# An antibody Fv against a DUF5615 family PIN-like protein

The target is a DUF5615 family PIN-like protein from an Anaerolineae bacterium, possibly just one domain of it: MGDQKLRFYLDEQMPVVIAEELRRRNIEATTVKDLELRGKSDDSHLAGAATTGLVLCTMDDDYVELAKSGVQHTGIVIGVRKDRKAIGTWVRFLIWMHETYSQDDMRNRLEYLRLV

The starting binder is an antibody Fv with a heavy chain (HC) and a light chain (LC): VH: QVQLTESGPGLVAPSQSLSITCTVSGFPFTKYAIHWVRQPPGKGLEWLVVISPELPNYYNSALKSRLSISKDNSKSQVFLKMNSLQTDDTAMYYCARDIPFHYWGQGTTLTVSS VL: DIELTQSPATLSVTPGDSVSLSCRASQSVFDHLHWYQQKSHESPRLLIKYATRSMSGIPSRFSGSGSGTDFTLSINSVETEDFGMYFCQQSMIPPSTFGGGTKLEIK

Computed backbone of the complex, before any changes:
Amino acid sequence: MGDQKLRFYLDEQMPVVIAEELRRRNIEATTVKDLELRGKSDDSHLAGAATTGLVLCTMDDDYVELAKSGVQHTGIVIGVRKDRKAIGTWVRFLIWMHETYSQDDMRNRLEYLRLV
Amino acid sequence: QVQLTESGPGLVAPSQSLSITCTVSGFPFTKYAIHWVRQPPGKGLEWLVVISPELPNYYNSALKSRLSISKDNSKSQVFLKMNSLQTDDTAMYYCARDIPFHYWGQGTTLTVSS
Amino acid sequence: DIELTQSPATLSVTPGDSVSLSCRASQSVFDHLHWYQQKSHESPRLLIKYATRSMSGIPSRFSGSGSGTDFTLSINSVETEDFGMYFCQQSMIPPSTFGGGTKLEIK
Repeated sequence: MGDQKLRFYLDEQMPVVIAEELRRRNIEATTVKDLELRGKSDDSHLAGAATTGLVLCTMDDDYVELAKSGVQHTGIVIGVRKDRKAIGTWVRFLIWMHETYSQDDMRNRLEYLRLV
Repeated sequence: QVQLTESGPGLVAPSQSLSITCTVSGFPFTKYAIHWVRQPPGKGLEWLVVISPELPNYYNSALKSRLSISKDNSKSQVFLKMNSLQTDDTAMYYCARDIPFHYWGQGTTLTVSS
Repeated sequence: DIELTQSPATLSVTPGDSVSLSCRASQSVFDHLHWYQQKSHESPRLLIKYATRSMSGIPSRFSGSGSGTDFTLSINSVETEDFGMYFCQQSMIPPSTFGGGTKLEIK
């Protein structure tokens, strides 16, 4: 489990094209639409990702507060909503994480989207 | 079991070129970035370059004019080349995987001496 | 590039002493600071990742602390097997740079 490569779960705010670009490179990426989980609470999405060992990708700051409350999870990546280059930055960052992080590296961790 | 193994020429004259190889096993080579790090005798660690399966390679800016990196997926090997060697390029050369580096090779010594 | 400054350069101690090794970053690396041990004639070994998270199999006498720019590796009751070099590394901003190291040696 802990030495496995990262797999990603993209919440409702995430452009679907990010998942498509990851899948093109054989990187597992699941969207809320794929699982028909639209309208579920933040707690439900985080719990669902944690059950399957997925790293939650979001632009919603509410997950920061949820993580600080001590809810256990398998990793969260948070990005800003207003970055006009966000799709390309997201794709590069998630590819980089997939290539260099282990699942254990992300256990109960918040990562912030950044240039790599 | 994850393994990384470096091999190289050992001794090289100044102004010549280095070619060293990292051979890996125990993981899907084409899914991982591989890094090179060197350590001069009695000194600290210096990161050199990363080769990424899906992203552009990234180089230590101070050395990038002399470095090149390539790979052979069929042999699970990464090749580091360095031109215009000088005596201060004498070091142990390591390949490593992950960040932070969970896995290191045993290293290969390069001595640059006339 | 982010510079990491380790101090002291050398610590001479007797087994049983407790020590602290410092690593300072030229700008914030948040918690993306990692510690390695390197014994004579060996490759580096990852001890602590993300400032405070000990790797599996690392003795409990090793602990990490700090965030932002100031980080500490603490060794409580040094044992003879602990002598060697200690390096910090940041992974926040490429390139991923190392500190100059602290040598822990027997007095």

The HC faces a helical surface on the target made of Arg92, Ile95, Trp96, Glu99 and Thr100, and also reaches Lys5 and Arg25. The LC meets a charged stretch that includes Asp104, Asp105, Arg109, Glu111 and Arg114. Binder residues are marked HC or LC and numbered sequentially along each chain, without an antibody numbering scheme. Unmarked residues belong to the target.

Every structure and binding effect here comes from computation, and none has been measured. Each step makes one or more substitutions in the parent, the best design so far.

## HC CDR2 and the target helix

HC Ser52 hydrogen-bonds to Glu99. How does the HC Ser52Pro variant bind compared with the parent?

It is predicted to bind far more weakly. Proline only grazes Trp96 and Glu99, and HC Lys31 loses a hydrogen bond to the Asn26 backbone. Proline has no donor to offer the glutamate, and its ring may also strain the loop.

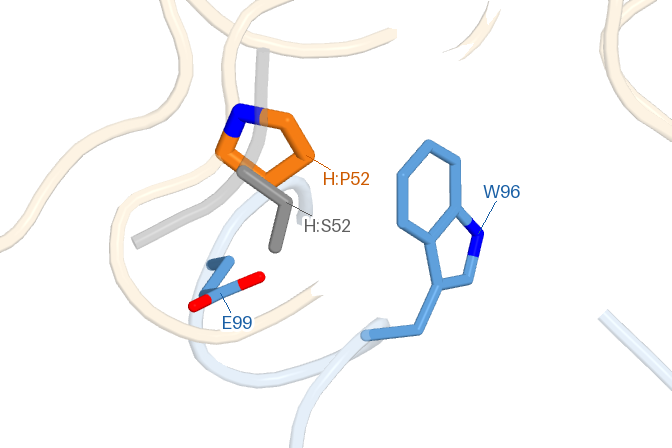
HC Ser52Pro beside Trp96 and Glu99, with the old side chain in gray, the new one in orange and target residues in blue. Dashes in these pictures mark polar contacts in a single prediction; the discussion ignores those that don't recur across predictions.

HC Tyr32 rests against Lys5, HC Ser52 bonds to Glu99, and LC Tyr50 lies against Asp105 and Arg109. Does HC Tyr32Ala/Ser52Ala with LC Tyr50Asp help, hurt or make no difference?

It is predicted to hurt badly, and no reliable bound structure emerges. Losing aromatic surface, losing the serine hydroxyl and putting an acid near Asp105 could each contribute.

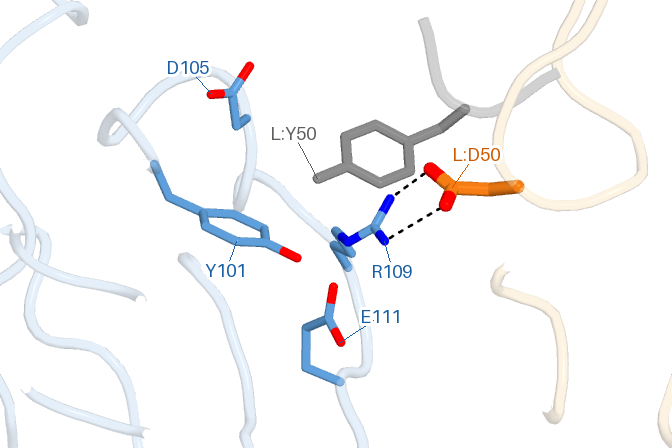
LC Tyr50Asp with Tyr101, Asp105, Arg109 and Glu111.

HC Leu55 sits against Arg92, Ile95 and Trp96. Can HC Leu55Thr be regarded as beneficial?

No, the prediction is strongly detrimental. Threonine stays against Ile95 and Trp96 and gains hydrogen bonds to Glu99, but it leaves Arg92. Meanwhile HC Ser52 loses its bond to Glu99, HC Lys31 its bond to Asn26, and HC His102 its bond to Asp105. Leucine's shape and nonpolar surface probably suit this patch, and the new polar contacts appear not to repay the disruption.

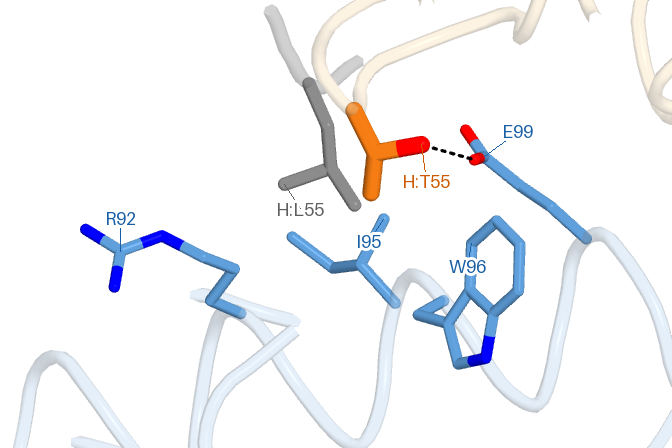
HC Leu55Thr among Arg92, Ile95, Trp96 and Glu99.

Now take HC Tyr32 at Lys5, HC Ser52 at Glu99 and HC Leu55 on its helical patch. How does HC Tyr32Phe/Ser52Trp/Leu55Tyr compare with the parent?

Predicted binding is much weaker, and the model cannot place the antibody with any certainty. Two bulky rings in one short loop may crowd the helix, though this step cannot separate the three substitutions.

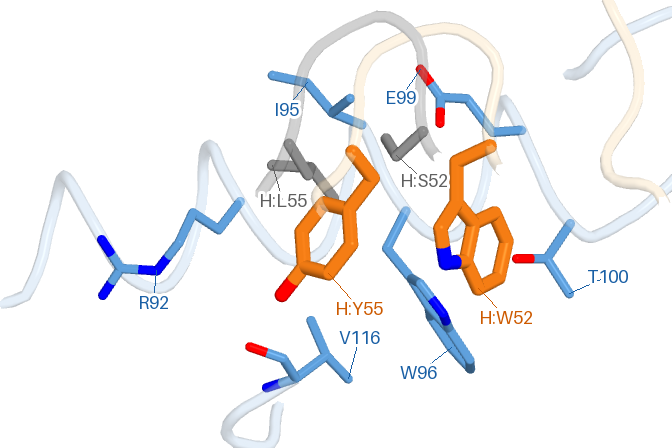
HC Leu55Tyr and HC Ser52Trp with Arg92, Ile95, Trp96, Glu99, Thr100 and Val116.

## The LC loops and their HC neighbours

LC Phe30 has no lasting contact with the target. Is LC Phe30Tyr helpful, harmful or neutral?

It is predicted to help, and this variant becomes the parent. Tyrosine makes no lasting contact either, so the contacts do not explain the gain. An indirect effect on the loop is possible.

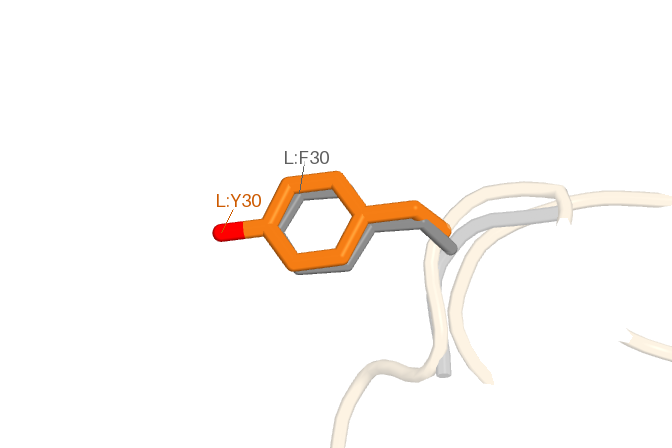
LC Phe30Tyr, with no target residue near enough to be drawn.

LC Arg53 hydrogen-bonds to the backbone of Asp104 and Arg107 and leans on Arg109. LC Tyr50 covers Asp105 and Arg109, and HC Leu55 covers Arg92, Ile95 and Trp96. Does HC Leu55Ile with LC Tyr50Ser/Arg53Tyr benefit binding?

No, it is computed to be very detrimental, with no dependable binding arrangement. Isoleucine branches close to the backbone, as threonine does, and may fit poorly, but the loss of the ring at LC position 50 or of the arginine could matter just as much.

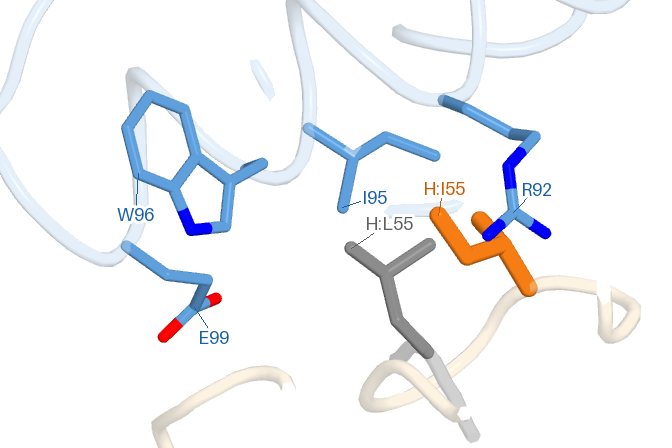
HC Leu55Ile with Arg92, Ile95, Trp96 and Glu99.

HC Asp98 lies near the similarly charged Asp3. LC Met92 rests on Arg114 and bonds to it through its own backbone, while LC Pro94 has no persistent contact. How does HC Asp98Asn with LC Met92Phe/Pro94Gln bind relative to the parent?

It is predicted to bind more tightly, and all three substitutions are carried forward. HC Asn98 hydrogen-bonds to the Thr100 backbone, LC Phe92 keeps both interactions with Arg114, and LC Gln94 reaches Trp96, although HC His102 loses its bond to Asp105. Relief of charge repulsion, a ring against arginine and extra cover for tryptophan are all plausible gains, and none can claim the credit alone.

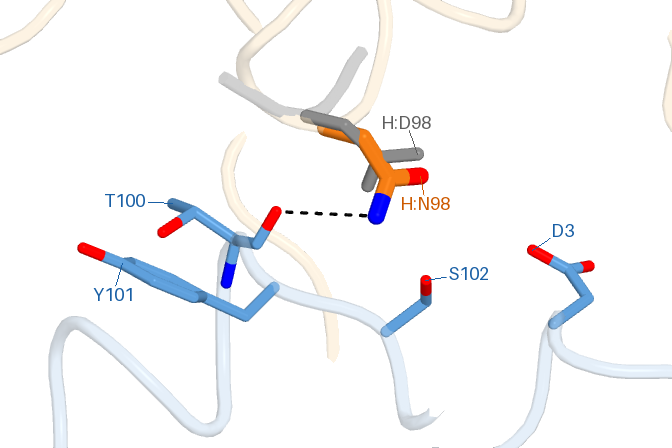
HC Asp98Asn with Asp3, Thr100, Tyr101 and Ser102.

LC Lys49, a framework residue, forms salt bridges with Asp104 and Asp105. Next to it LC Tyr50 touches Asp105 and Arg109, and HC Ser52 still holds Glu99. How should we rate HC Ser52Arg with LC Lys49Arg/Tyr50Asn?

It hurts severely in the prediction. HC Arg52 merely brushes Trp96, Glu99 and Val116, LC Arg49 pairs only with Asp105, and LC Asn50 touches only Arg109. HC Val50 also leaves Trp96, HC Glu54 stops resting on Arg25, and HC Ile99 loses its backbone bond to Thr100. The arginines seem to fit poorly despite having the right charge for the nearby acids.

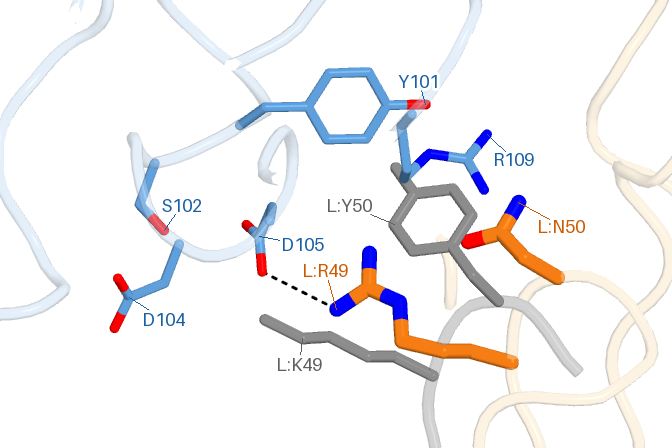
LC Lys49Arg/Tyr50Asn with Tyr101, Ser102, Asp104, Asp105 and Arg109.

## Contacts with the target's arginines and Thr100

LC Asp31 makes a salt bridge with Arg109. Can LC Asp31Pro be counted as beneficial?

No, it is predicted to be inconsequential, and the parent stays. Proline hardly meets Arg109, so the salt bridge is gone at little apparent cost. Charge pairs near water often contribute little, which may be the case here.

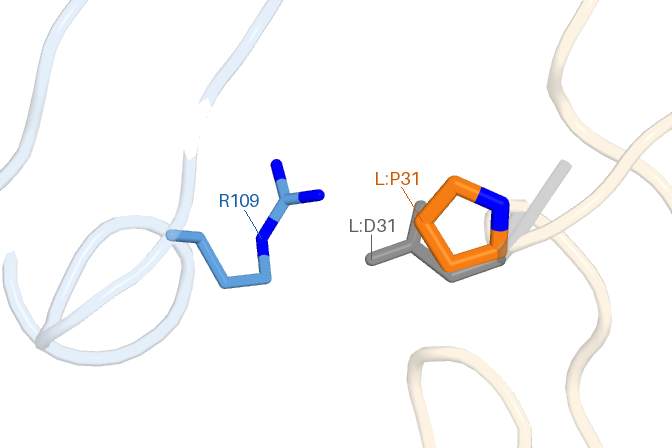
LC Asp31Pro beside Arg109.

HC Glu54 lies against Arg25 and Ile95, forms a salt bridge with Arg25, and bonds through its backbone to Glu99. How does HC Glu54Gln compare with the parent?

Its predicted binding is about the same, and it is not kept. Glutamine gives up the salt bridge and the Ile95 contact but retains the packing on Arg25 and the backbone bond. Those retained interactions may matter more than the charge.

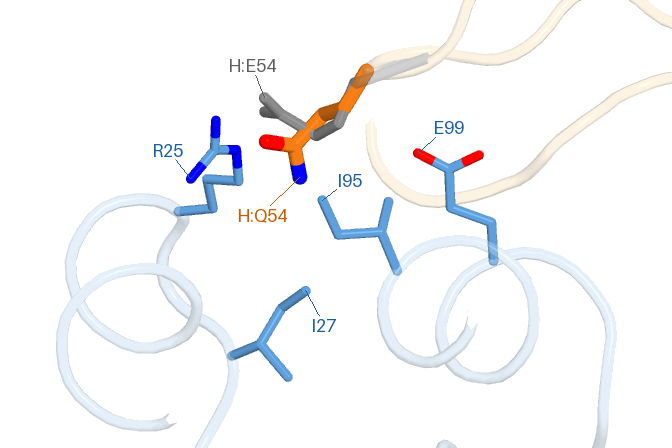
HC Glu54Gln with Arg25, Ile27, Ile95 and Glu99.

HC Asn98 bonds to the Thr100 backbone, LC Ser91 just skims Arg114, and LC Phe92 lies on that arginine. Does HC Asn98Trp with LC Ser91Trp/Phe92Tyr help, hurt or leave things unchanged?

It is predicted to hurt. HC Trp98 bonds to Asp3 and spreads over Asp3, Thr100, Tyr101 and Ser102. LC Trp91 and HC Ile99 both reach Trp96, and LC Tyr92 keeps the Arg114 interactions. However, the bond from HC position 98 to Thr100 disappears, as does the packing of HC Lys31 on Lys5. The large rings may add surface at the expense of fit, though the contacts do not settle it.

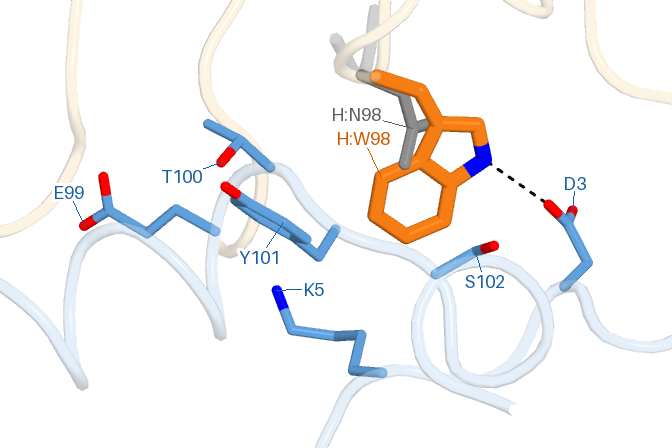
HC Asn98Trp with Asp3, Lys5, Glu99, Thr100, Tyr101 and Ser102.

HC Ile99 shares a backbone-to-backbone hydrogen bond with Thr100. HC Leu55 occupies its helical patch, and LC Arg53 touches Arg109 and bonds to the backbone of Asp104 and Arg107, close to the latter's positive charge. Is HC Leu55Phe/Ile99Ala with LC Arg53Tyr beneficial?

No, the model finds it detrimental. HC Phe55 extends the leucine's contacts to Glu99 and Val116, and HC Ala99 keeps the Thr100 bond. LC Tyr53 stays on Arg109 but bonds to the Asn108 backbone instead. HC Ala33 loses its backbone bond to Glu99 and HC Lys31 its packing on Lys5, suggesting that the combination shifts HC CDR1.

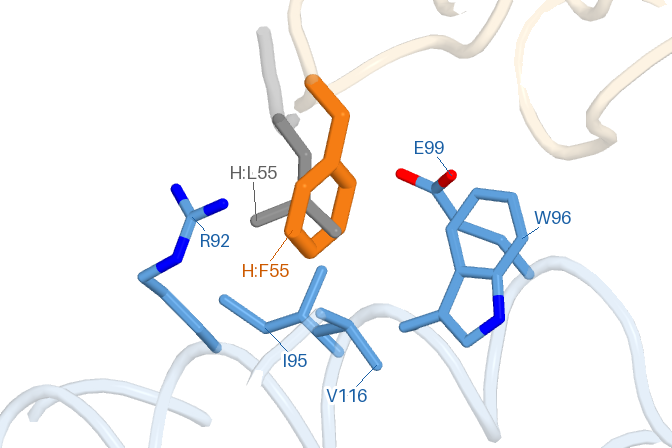
HC Leu55Phe with Arg92, Ile95, Trp96, Glu99 and Val116.

HC Lys31 and LC Phe92 each combine packing with a bond from their backbone, to Lys5 and Arg114 respectively. HC Leu55 touches Arg92, Ile95 and Trp96. How does HC Lys31Glu/Leu55Val with LC Phe92Glu bind compared with the parent?

Far more weakly, according to the prediction. Both glutamates keep the backbone bonds but lose the packing, and neither forms a salt bridge. HC Val55 retains the leucine's partners and HC Pro56 gains contact with Arg92, but HC Ser52 lets go of Glu99. That bond also breaks with threonine at HC position 55, hinting that short, branched side chains there reposition the loop.

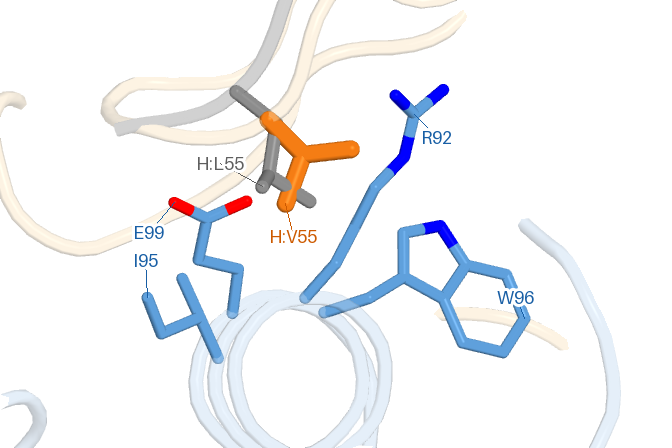
HC Leu55Val with Arg92, Ile95, Trp96 and Glu99.

## Polar and aromatic contacts across both chains

LC His32 hydrogen-bonds to Glu111 and Arg114. Would you call LC His32Asn helpful, harmful or neutral?

The prediction is neutral, so the parent is unchanged. Asparagine keeps the bond to Glu111 and drops the one to Arg114, while LC Tyr30 gains contact with Tyr112 and HC Ile99 adds a backbone bond to Thr100. An amide can apparently do much of the histidine's job, or the gains offset the loss.

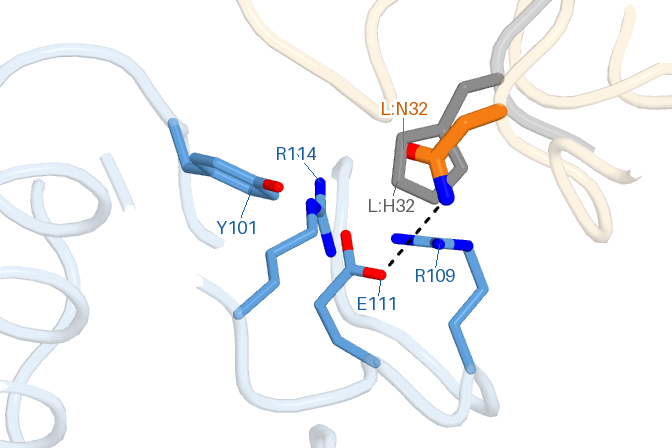
LC His32Asn with Tyr101, Arg109, Glu111 and Arg114.

Return to HC Glu54, with its salt bridge to Arg25, contact with Ile95 and backbone bond to Glu99. Can HC Glu54Asp be considered beneficial?

No, its computed effect is negligible, and glutamate stays. Aspartate loses the salt bridge and the Ile95 contact and puts its charge near Glu99. Like glutamine, it keeps the Arg25 packing and the backbone bond, which again suggests that the salt bridge is dispensable.

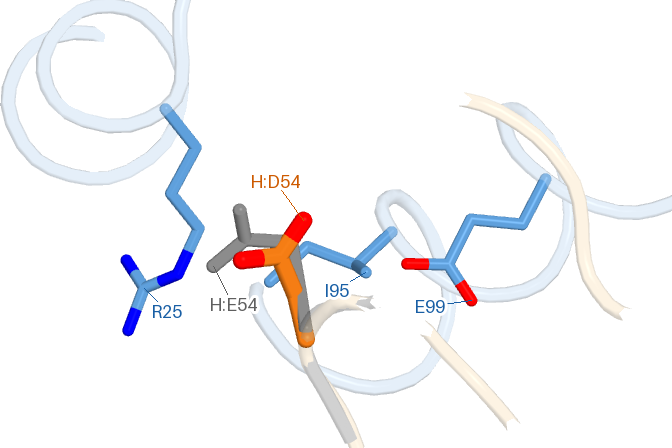
HC Glu54Asp with Arg25, Ile95 and Glu99.

HC Tyr32 lies against Lys5, HC Asn98 bonds to the Thr100 backbone, and LC Tyr50 spans Asp105 and Arg109. How does HC Tyr32Ile/Asn98Leu with LC Tyr50Lys compare with the parent?

It is expected to bind much more weakly, and the prediction yields no trustworthy complex. Both rings are gone, leucine cannot replace the amide's hydrogen bond, and lysine brings positive charge toward Arg109. Any of these could be responsible.

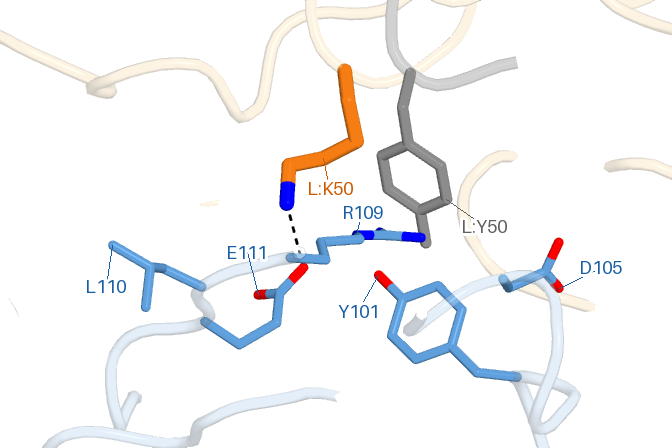
LC Tyr50Lys with Tyr101, Asp105, Arg109, Leu110 and Glu111.

## The whole interface

The best design overall carries HC Asp98Asn and LC Phe30Tyr/Met92Phe/Pro94Gln: VH: QVQLTESGPGLVAPSQSLSITCTVSGFPFTKYAIHWVRQPPGKGLEWLVVISPELPNYYNSALKSRLSISKDNSKSQVFLKMNSLQTDDTAMYYCARNIPFHYWGQGTTLTVSS VL: DIELTQSPATLSVTPGDSVSLSCRASQSVYDHLHWYQQKSHESPRLLIKYATRSMSGIPSRFSGSGSGTDFTLSINSVETEDFGMYFCQQSFIQPSTFGGGTKLEIK

It is predicted to bind better than the starting Fv, and its interface is modelled with confidence. In that model, HC Arg97 forms a salt bridge with Asp3, and HC Tyr103 also bonds to and rests on that aspartate.

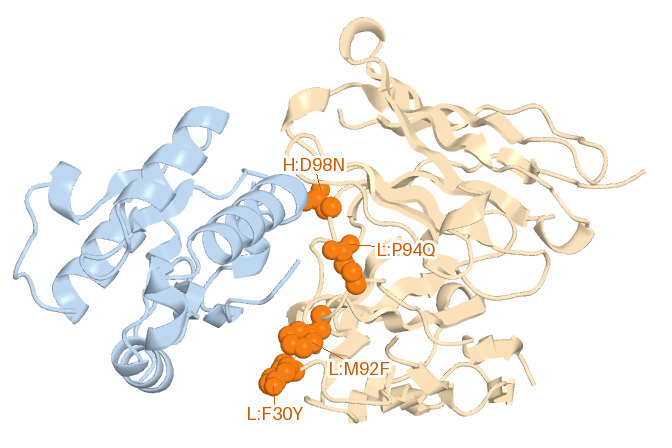
The final complex, with the target in pale blue, the binder in pale orange and the side chains that differ from the start as orange spheres.

So what does this target want? The predictions most clearly favor a small hydrogen-bond donor, serine, at HC position 52 for Glu99, and leucine at HC position 55 against Arg92, Ile95 and Trp96. Backbone bonds from HC Ala33 and HC Ile99 to Glu99 and Thr100 complete the hold on that helix.

They also favor tyrosine at LC position 50 and HC position 32, with LC Lys49 and LC Arg53 left in place, although these were only changed alongside other residues. HC Asn98 by Thr100, LC Phe92 on Arg114 and LC Gln94 on Trp96 are favored as a set, and LC Tyr30 is favored without a clear structural reason. HC position 54 and LC positions 31 and 32 tolerate the replacements tried.

The predictions argue against proline at HC position 52 and threonine at HC position 55. Less directly, they discourage bulky residues at HC positions 52 and 98, other replacements for HC Leu55, and charges chosen only to complement a neighbour. On this surface, preserving the existing fit appears to count for more than adding contacts.